# HTH luxR-type domain-containing protein: minibinder variants

Target, HTH luxR-type domain-containing protein: MESVSFTILAADPISGAGAAALLRPYPTVSLLAAECGAEADVLLVLAGEITAETLDSIERAVRDAANPRMRVVLVGDMVRKQHLLRAVNCGLISLIPRREASTERLLRAVIGARDGRAELPTQGAAWLLDWARTVQSDVLTPIGLTTNGLVTREVEVIKLLADGLETAAIAQRLNYSERTIKNIIYGAMSRLQLRNRAHAVAYAFRTGVI

Starting minibinder, the first parent: MSIEEIEEAIKQLRRLEEELDELIERMREDFDDDDDDDDDDDEFHQAAISFLSQLREFVKSAREYLRREYRRRRRRR

Predicted starting complex, target first:
Amino acid sequence: MESVSFTILAADPISGAGAAALLRPYPTVSLLAAECGAEADVLLVLAGEITAETLDSIERAVRDAANPRMRVVLVGDMVRKQHLLRAVNCGLISLIPRREASTERLLRAVIGARDGRAELPTQGAAWLLDWARTVQSDVLTPIGLTTNGLVTREVEVIKLLADGLETAAIAQRLNYSERTIKNIIYGAMSRLQLRNRAHAVAYAFRTGVI
Amino acid sequence: MSIEEIEEAIKQLRRLEEELDELIERMREDFDDDDDDDDDDDEFHQAAISFLSQLREFVKSAREYLRREYRRRRRRR
């Protein structure tokens, strides 16, 4: 069985060297040299408190990755729930609090990450329950404009329509083609059986989307 | 953390996964009408689908993690 390749992204070089030393004896994982890290199966991120700078670094590493399926194992303390959403968008699969980081947990997380197997905090049920409620309130309820039949990009376009912008101006503002803007508008109107653009704007106001 | 809390979290994650599946499917259906013309026009749409798909995969993996925890705790009792 081939080993799982990984690269380390550490806020503190000593933490990075420590993790490398801890995992080196295990042939089931293979640490890539820093210049080859873009080809890794797994990005192992070592942070204390997870900050916006942590996520900026993860986003850059994932953007530069040759493997579009690279998974992220994050070791650190997640203070803000919105940072979790950013990490998930980068391919987060495992979150291990610093106090729970052992050689065994790190090894299990790196090996399992390629197969989509999560390692999560030991009080995971309560944490995930609270997080699920946050996702519903912070993601799905704003996009729960989708339970009203409108998605986020449709809302953005309809807001600009309500401001009086023509489709060409909307396209320029959002950096899309005018055809894309027209398709967004027609898709929403067709799906919701709205007769015209004024009706779509009124619907958005009536449902509280804008 | 109790077995009841684990069961509730599994239930809520399944519900969230179902809501995400429905939303992703609906967004993909809207995309089917745009299959001609300009490749760049769909970048926003694809980015939104990608984000929701990543979120849905994480929700599924988290739910599977909790099922392993549930089985582990049940056996110890």

Nothing on this page comes from the bench: the structures are computed, and each effect is called from how a structure prediction model scores the interface.

## Gln54Arg + Tyr65Phe

The binding call for Gln54Arg + Tyr65Phe against the target is a predicted gain, and this variant becomes the parent. Both positions lie on the binder's helix 2. Gln54 makes only marginal contact with the target's Val88, Asn89 and Gly91, whereas Arg54 hydrogen-bonds through its side chain to the backbone of the target's Pro68 and Asn89 and also rests against Asn89. Tyr65 hydrogen-bonds to the backbone of the target's Leu120 and Pro121. Phe65 gives up those bonds but keeps Leu120 and adds Ala118 and Glu119. Elsewhere, the binder's Leu13 loses the target's Leu128, and Glu19 loses Leu140. A likely reason is that the longer, charged arginine reaches polar backbone that glutamine does not, though the pair cannot be split into separate credits.

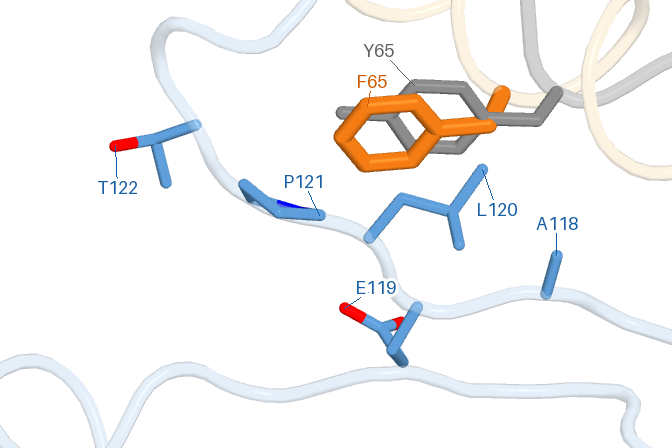
Tyr65Phe beside the target's Ala118, Glu119, Leu120, Pro121 and Thr122, with the old side chain in gray, the new one in orange and the target's residues in blue. Here and below, any dashes link polar atoms that lie close in one sampled model; a bond that most other predictions lack is treated as absent in the text.

## Leu52Lys + Arg54Pro

The Leu52Lys + Arg54Pro substitution is predicted to reduce affinity for the target by a large margin, so the parent stays. In the parent, Leu52 on helix 2 sits against the target's Ile143, and Arg54 holds the backbone of Pro68 and Asn89. The variant has no reliably predicted placement, so its new contacts cannot be read. Proline usually disrupts a helix when placed inside one, which probably contributes here. Lysine in place of a hydrophobic leucine may add to the harm, and the pair does not separate the two.

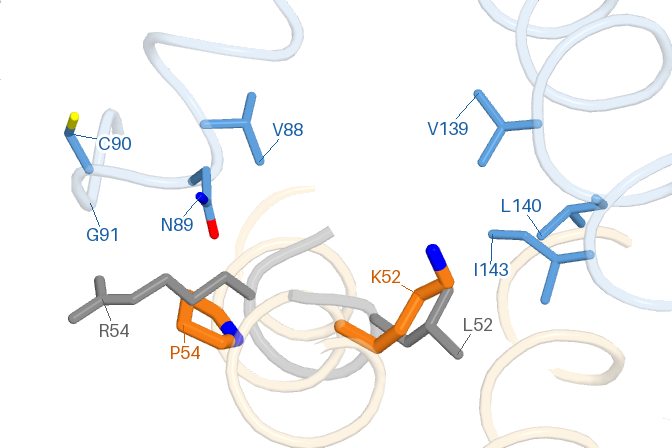
Arg54Pro and Leu52Lys, with the variant laid onto the parent's pose, near the target's Val88, Asn89, Cys90, Gly91, Val139, Leu140 and Ile143.

## Arg26Lys + Asp34Asn

There is reason to expect that Arg26Lys + Asp34Asn makes binding to the target neither stronger nor weaker, and the parent stays. Arg26, on helix 1, lies close to the target's Thr147 and Asn148 with little real contact. Lys26 settles against Thr147. Position 34, in the loop between the binder's helices, has no lasting contact with the target as either residue. The neutral result fits a swap that keeps the positive charge at 26 and a second change away from the target.

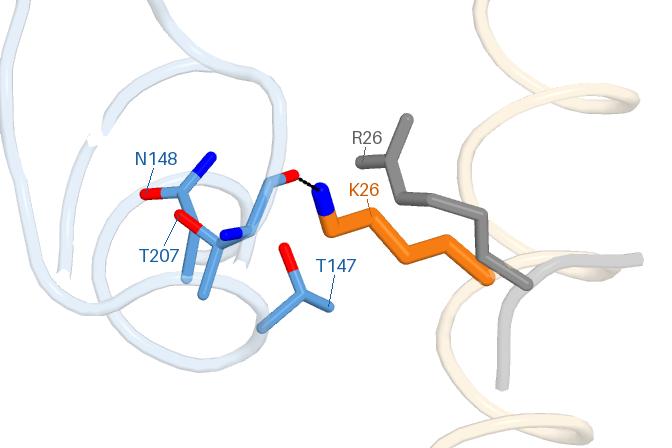
Arg26Lys near the target's Thr147, Asn148 and Thr207.

## Leu55Met + Phe65Leu

Predicted binding change for Leu55Met + Phe65Leu: a large decrease, with the parent kept. On helix 2, Leu55 touches the target's Val88 and Trp131. Met55 touches both and adds Leu85 and Asn89, so contacts at this position do not explain the loss. At 65, Phe covers the target's Ala118, Glu119 and Leu120, while Leu keeps only Leu120. Around them, the binder's Arg54 gains Gly91 and Phe58 gains Leu128, but Phe58 loses Ile93, Glu8 loses Leu129 and Arg68 loses Arg117. The smaller, non-aromatic leucine at 65 may simply cover too little surface, although the double mutation leaves this unproven.

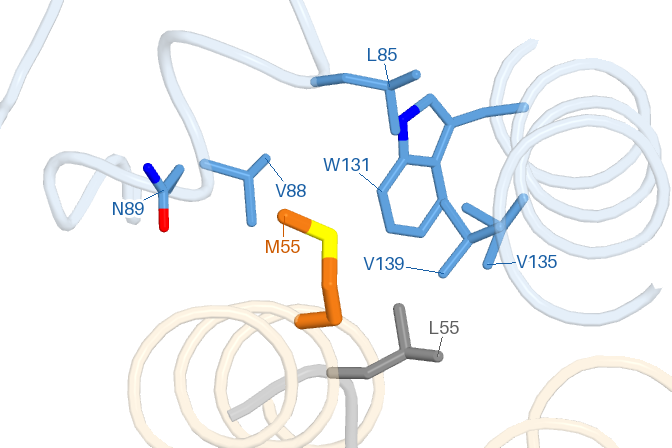
Leu55Met near the target's Leu85, Val88, Asn89, Trp131, Val135 and Val139.

## Glu19Met + Phe65Glu

Following Glu19Met + Phe65Glu, the target is predicted to be bound far worse than by the parent, which is retained. Glu19, on helix 1, hydrogen-bonds to the target's Gln136. Met19 loses that bond but lies against Gln136 and Leu140. Glu65 touches only Leu120, where Phe65 also reaches Ala118 and Glu119. The binder's Leu16 gains Gln136, while Phe58 loses Leu120, Ala62 loses Leu128 and Arg68 loses its hydrogen bond to the backbone of Ala118. A charged glutamate is a poor partner for hydrophobic Leu120, which plausibly accounts for part of the drop.

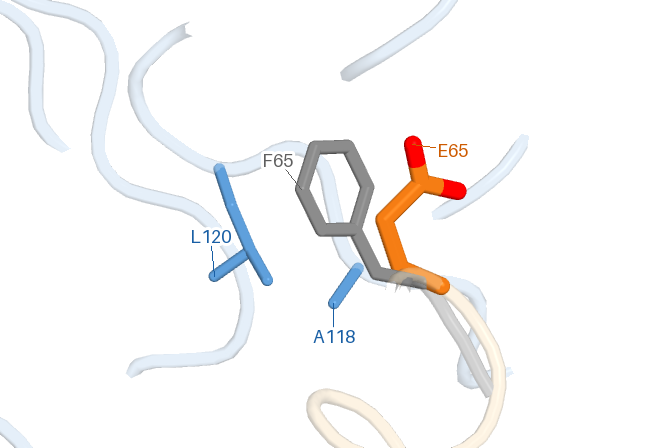
Phe65Glu near the target's Ala118 and Leu120, with the old binder laid onto the new pose.

## Glu5Ile + Leu16Met

Glu5Ile + Leu16Met, compared with the parent, is predicted to enhance affinity for the target, and it becomes the new parent. Both positions are on helix 1. Glu5 hardly meets the target's Ala125, whereas Ile5 nestles against Ala125 and Ala126. Met16 keeps all the contacts of Leu16, with the target's Ala132, Val135 and Leu140. Farther away, the binder's Arg26 gains Asn148, Phe51 gains Leu85 and Phe65 gains Pro121, while Phe58 loses Ile93, Val59 loses Trp131 and Ala62 loses Leu128. Hydrophobic isoleucine probably suits the two alanines better than a charged glutamate, but the pair does not isolate its share.

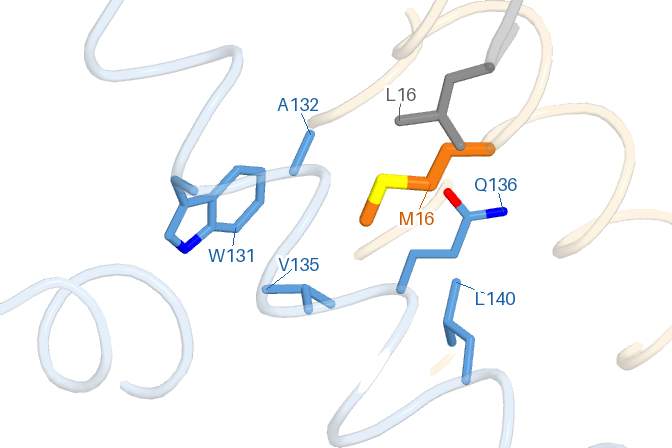
Leu16Met near the target's Trp131, Ala132, Val135, Gln136 and Leu140.

## Phe44Tyr + Ser53Gln

The binding call for Phe44Tyr + Ser53Gln against the target is no predicted change, and the parent stays. Both positions are on helix 2, and neither has a steady contact with the target before or after mutation. Residues that do not meet the target would be expected to matter little to binding, provided the binder's own fold tolerates them, as it seems to here.

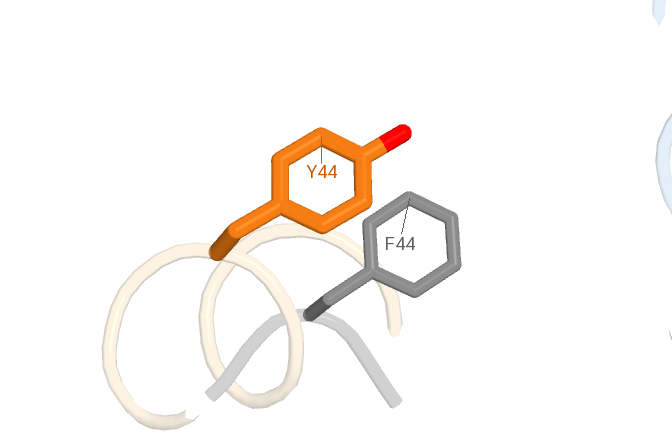
Phe44Tyr, with no target residue close enough to be drawn.

## Glu19Arg + Arg74Lys

The Glu19Arg + Arg74Lys substitution is predicted to be neutral with respect to affinity for the target, so the parent stays. Glu19 hydrogen-bonds to the target's Gln136. Arg19 gives this up and only grazes Gln136 and Leu140. Position 74, near the end of helix 2, has no steady target contact as arginine or lysine. The binder's Arg26 also loses Asn148. The single bond from Glu19 therefore seems to add little to the predicted binding.

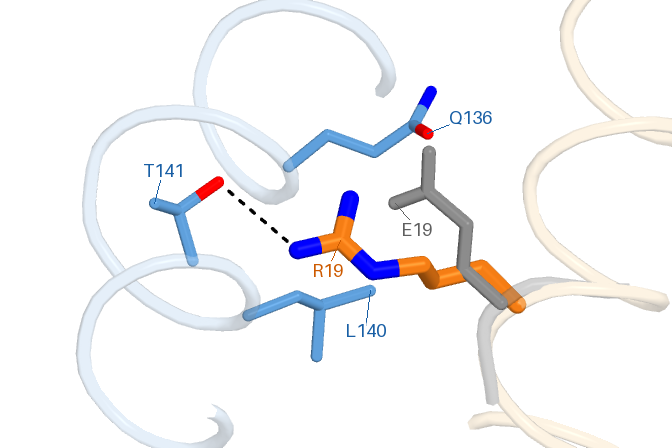
Glu19Arg near the target's Gln136, Leu140 and Thr141.

## Leu55Gly + Phe65Leu

There is reason to expect that Leu55Gly + Phe65Leu makes binding to the target much weaker, and the parent stays. In the parent, Leu55 fills in against the target's Leu85, Val88 and Trp131, and Phe65 covers Ala118, Glu119, Leu120 and Pro121. The variant's placement is too uncertain for its contacts to be read. Glycine has no side chain to offer those hydrophobic residues, a probable factor. Phe65Leu may contribute as well, and here too it comes with a change at 55.

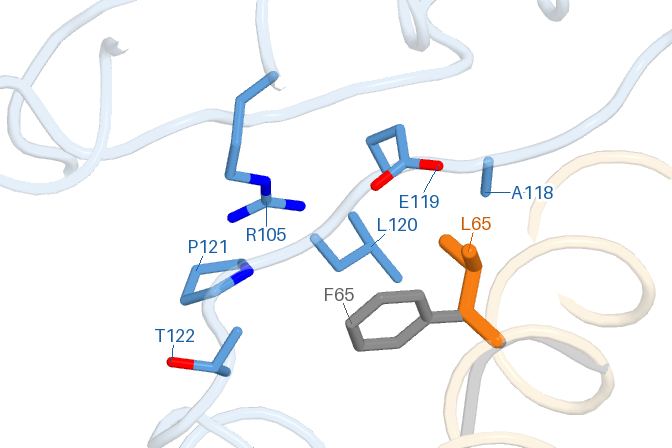
Phe65Leu, with the variant laid onto the parent's pose, near the target's Arg105, Ala118, Glu119, Leu120, Pro121 and Thr122.

## Met1Ser + Ala9Ile

Predicted binding change for Met1Ser + Ala9Ile: a decrease, with the parent kept. Met1, at the binder's start, lies against the target's Gln123 and Ala125, and Ser1 has no steady contact. On helix 1, Ile9 keeps Ala125 and Leu129 and adds Leu128. Yet the whole pose shifts: Ile5 loses both Ala125 and Ala126, and Glu8 loses Leu129. The bulkier isoleucine may push the helix away from its earlier position, though losing Met1 could matter too.

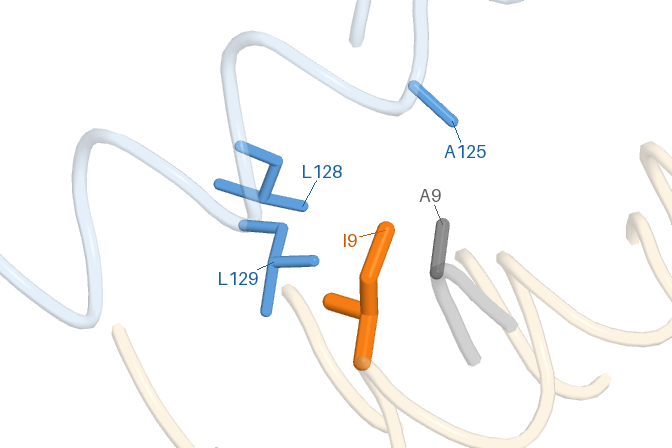
Ala9Ile near the target's Ala125, Leu128 and Leu129.

## Ala62Leu + Glu69Tyr

Following Ala62Leu + Glu69Tyr, the target is predicted to be bound far worse than by the parent, which stays. Both positions are on helix 2. Ala62 comes close to the target's Ala118 and Leu120 with only slight contact, and Glu69 rests against Thr122. No dependable placement is predicted for the variant, so what replaces these contacts is unknown. One possible reason is that leucine is too large for the space that alanine occupies, but the effect of Glu69Tyr is not separated out.

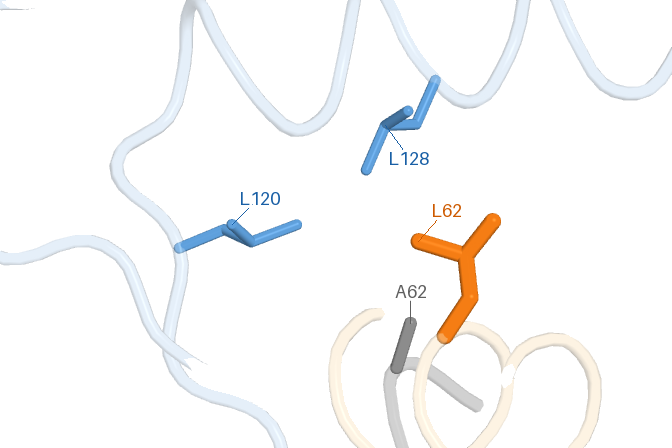
Ala62Leu near the target's Leu120 and Leu128.

## Glu8Trp + Arg68Thr

Glu8Trp + Arg68Thr, compared with the parent, is predicted to reduce affinity for the target, so the parent stays. On helix 1, Glu8 touches the target's Leu129 and forms a salt bridge with Arg133. Trp8 keeps only Leu129. On helix 2, Arg68 lies along the target's Arg117 despite the like charges and hydrogen-bonds to the backbone of Ala118. Thr68 has no steady contact. The binder's Phe58 gains Ile93, Val59 gains Trp131 and Ala62 gains Leu128, while Ile5 loses Ala125, Gln12 loses Arg133 and Phe51 loses Leu85. Neutral tryptophan cannot replace glutamate's charge pairing with Arg133, which may explain some of the loss.

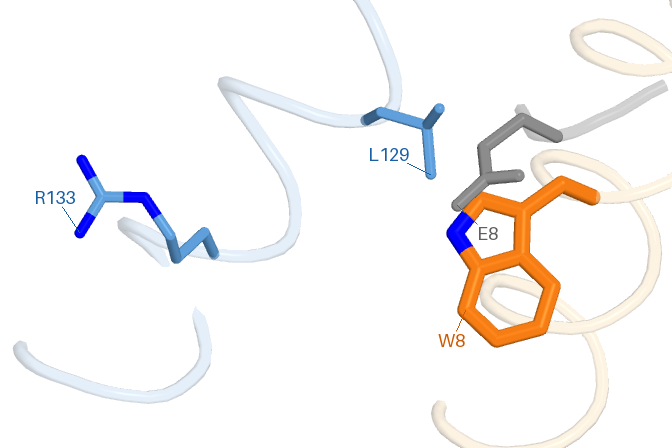
Glu8Trp near the target's Leu129 and Arg133.

## Leu20Lys + Leu55Ala

The binding call for Leu20Lys + Leu55Ala against the target is a large predicted loss, and the parent stays. Leu20, on helix 1, sits against the target's Leu140, and Leu55, on helix 2, against Leu85, Val88 and Trp131. The variant cannot be placed with any certainty. Both mutations remove hydrophobic bulk that faces hydrophobic target residues, a reasonable explanation that does not say which one costs more.

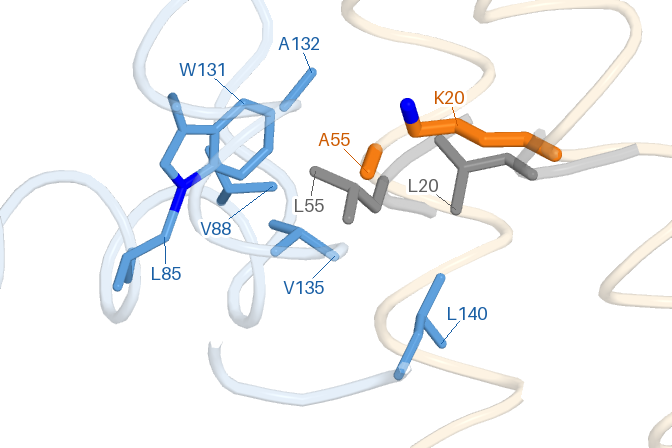
Leu55Ala and Leu20Lys near the target's Leu85, Val88, Trp131, Ala132, Val135 and Leu140.

## Asp33Asn + Arg73Met

The Asp33Asn + Arg73Met substitution is predicted to be neutral with respect to affinity for the target, and the parent stays. Position 33, at the end of helix 1, has no steady target contact either way. Arg73, on helix 2, hydrogen-bonds to the backbone of the target's Thr122, and Met73 does not. The binder's Leu23 also loses Leu140, Arg26 loses Asn148 and Phe65 loses Pro121. The contacts alone would suggest some cost, so they do not explain the unchanged call.

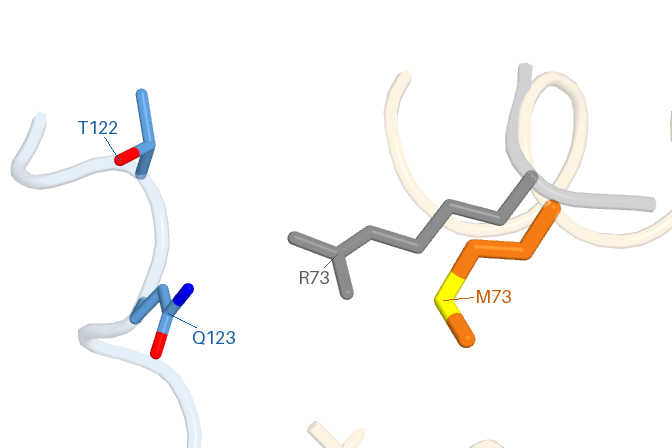
Arg73Met near the target's Thr122 and Gln123.

## Met1Phe + Leu23Met

There is reason to expect that Met1Phe + Leu23Met makes binding to the target neither stronger nor weaker, and the parent stays. Phe1 keeps Gln123, exchanges Ala125 for Ala126 and hydrogen-bonds to Gln123 through its own backbone. On helix 1, Met23 keeps the target's Ile143 but loses Leu140, and the binder's Arg26 loses Asn148. Each mutation replaces one hydrophobic side chain with another, which may be why the prediction holds steady.

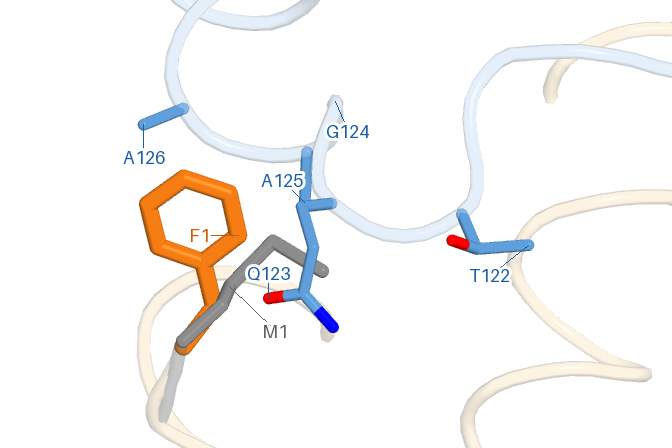
Met1Phe near the target's Thr122, Gln123, Gly124, Ala125 and Ala126.

## The best design

The best design overall is the Glu5Ile + Leu16Met variant, which also carries Gln54Arg + Tyr65Phe. It is predicted to bind better than the starting minibinder.

Best design: MSIEIIEEAIKQLRRMEEELDELIERMREDFDDDDDDDDDDDEFHQAAISFLSRLREFVKSAREFLRREYRRRRRRR

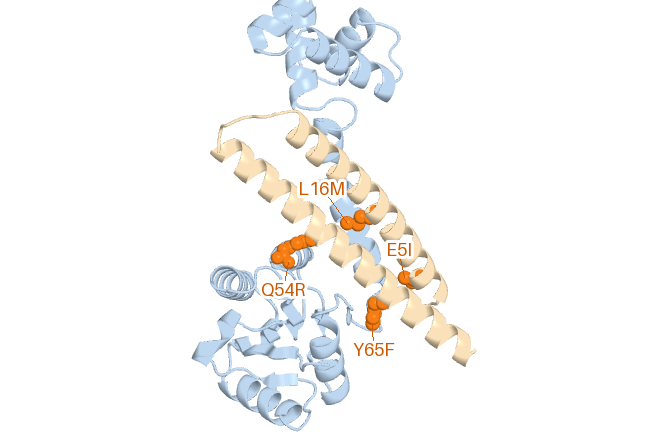
The whole final complex, with the target in pale blue, the binder in pale orange and the side chains that differ from the start as orange spheres.

## What this target wants from a binder

The predictions favor two helices that present hydrophobic side chains to the target. On helix 2, Phe51, Leu55 and Phe58 meet a patch that includes Leu85, Val88 and Trp131. Leu55 looks worth keeping, since Met, Gly and Ala there all come with large predicted losses, each time beside a second mutation. Position 65 favors an aromatic side chain over Leu or Glu, with the same caveat. Phe51 and Phe58 are never mutated, so their importance is read from contacts alone.

On helix 1, the predictions favor Ile5 against the target's alanines, and a hydrophobic residue at 16, 20 and 23, where Met also serves at 16 and 23. Small alanines at 9 and 62 appear safer than larger residues.

Polar side chains help where they have a clear partner: Arg54 and Arg68 at target backbone, and Glu8 at Arg133. The hydrogen bonds of Glu19 and Arg73 look dispensable, and positions 34, 44, 53 and 74 tolerate the changes tried. What to avoid is proline within helix 2, charge facing the hydrophobic patches and bulk where the helices sit close to the target.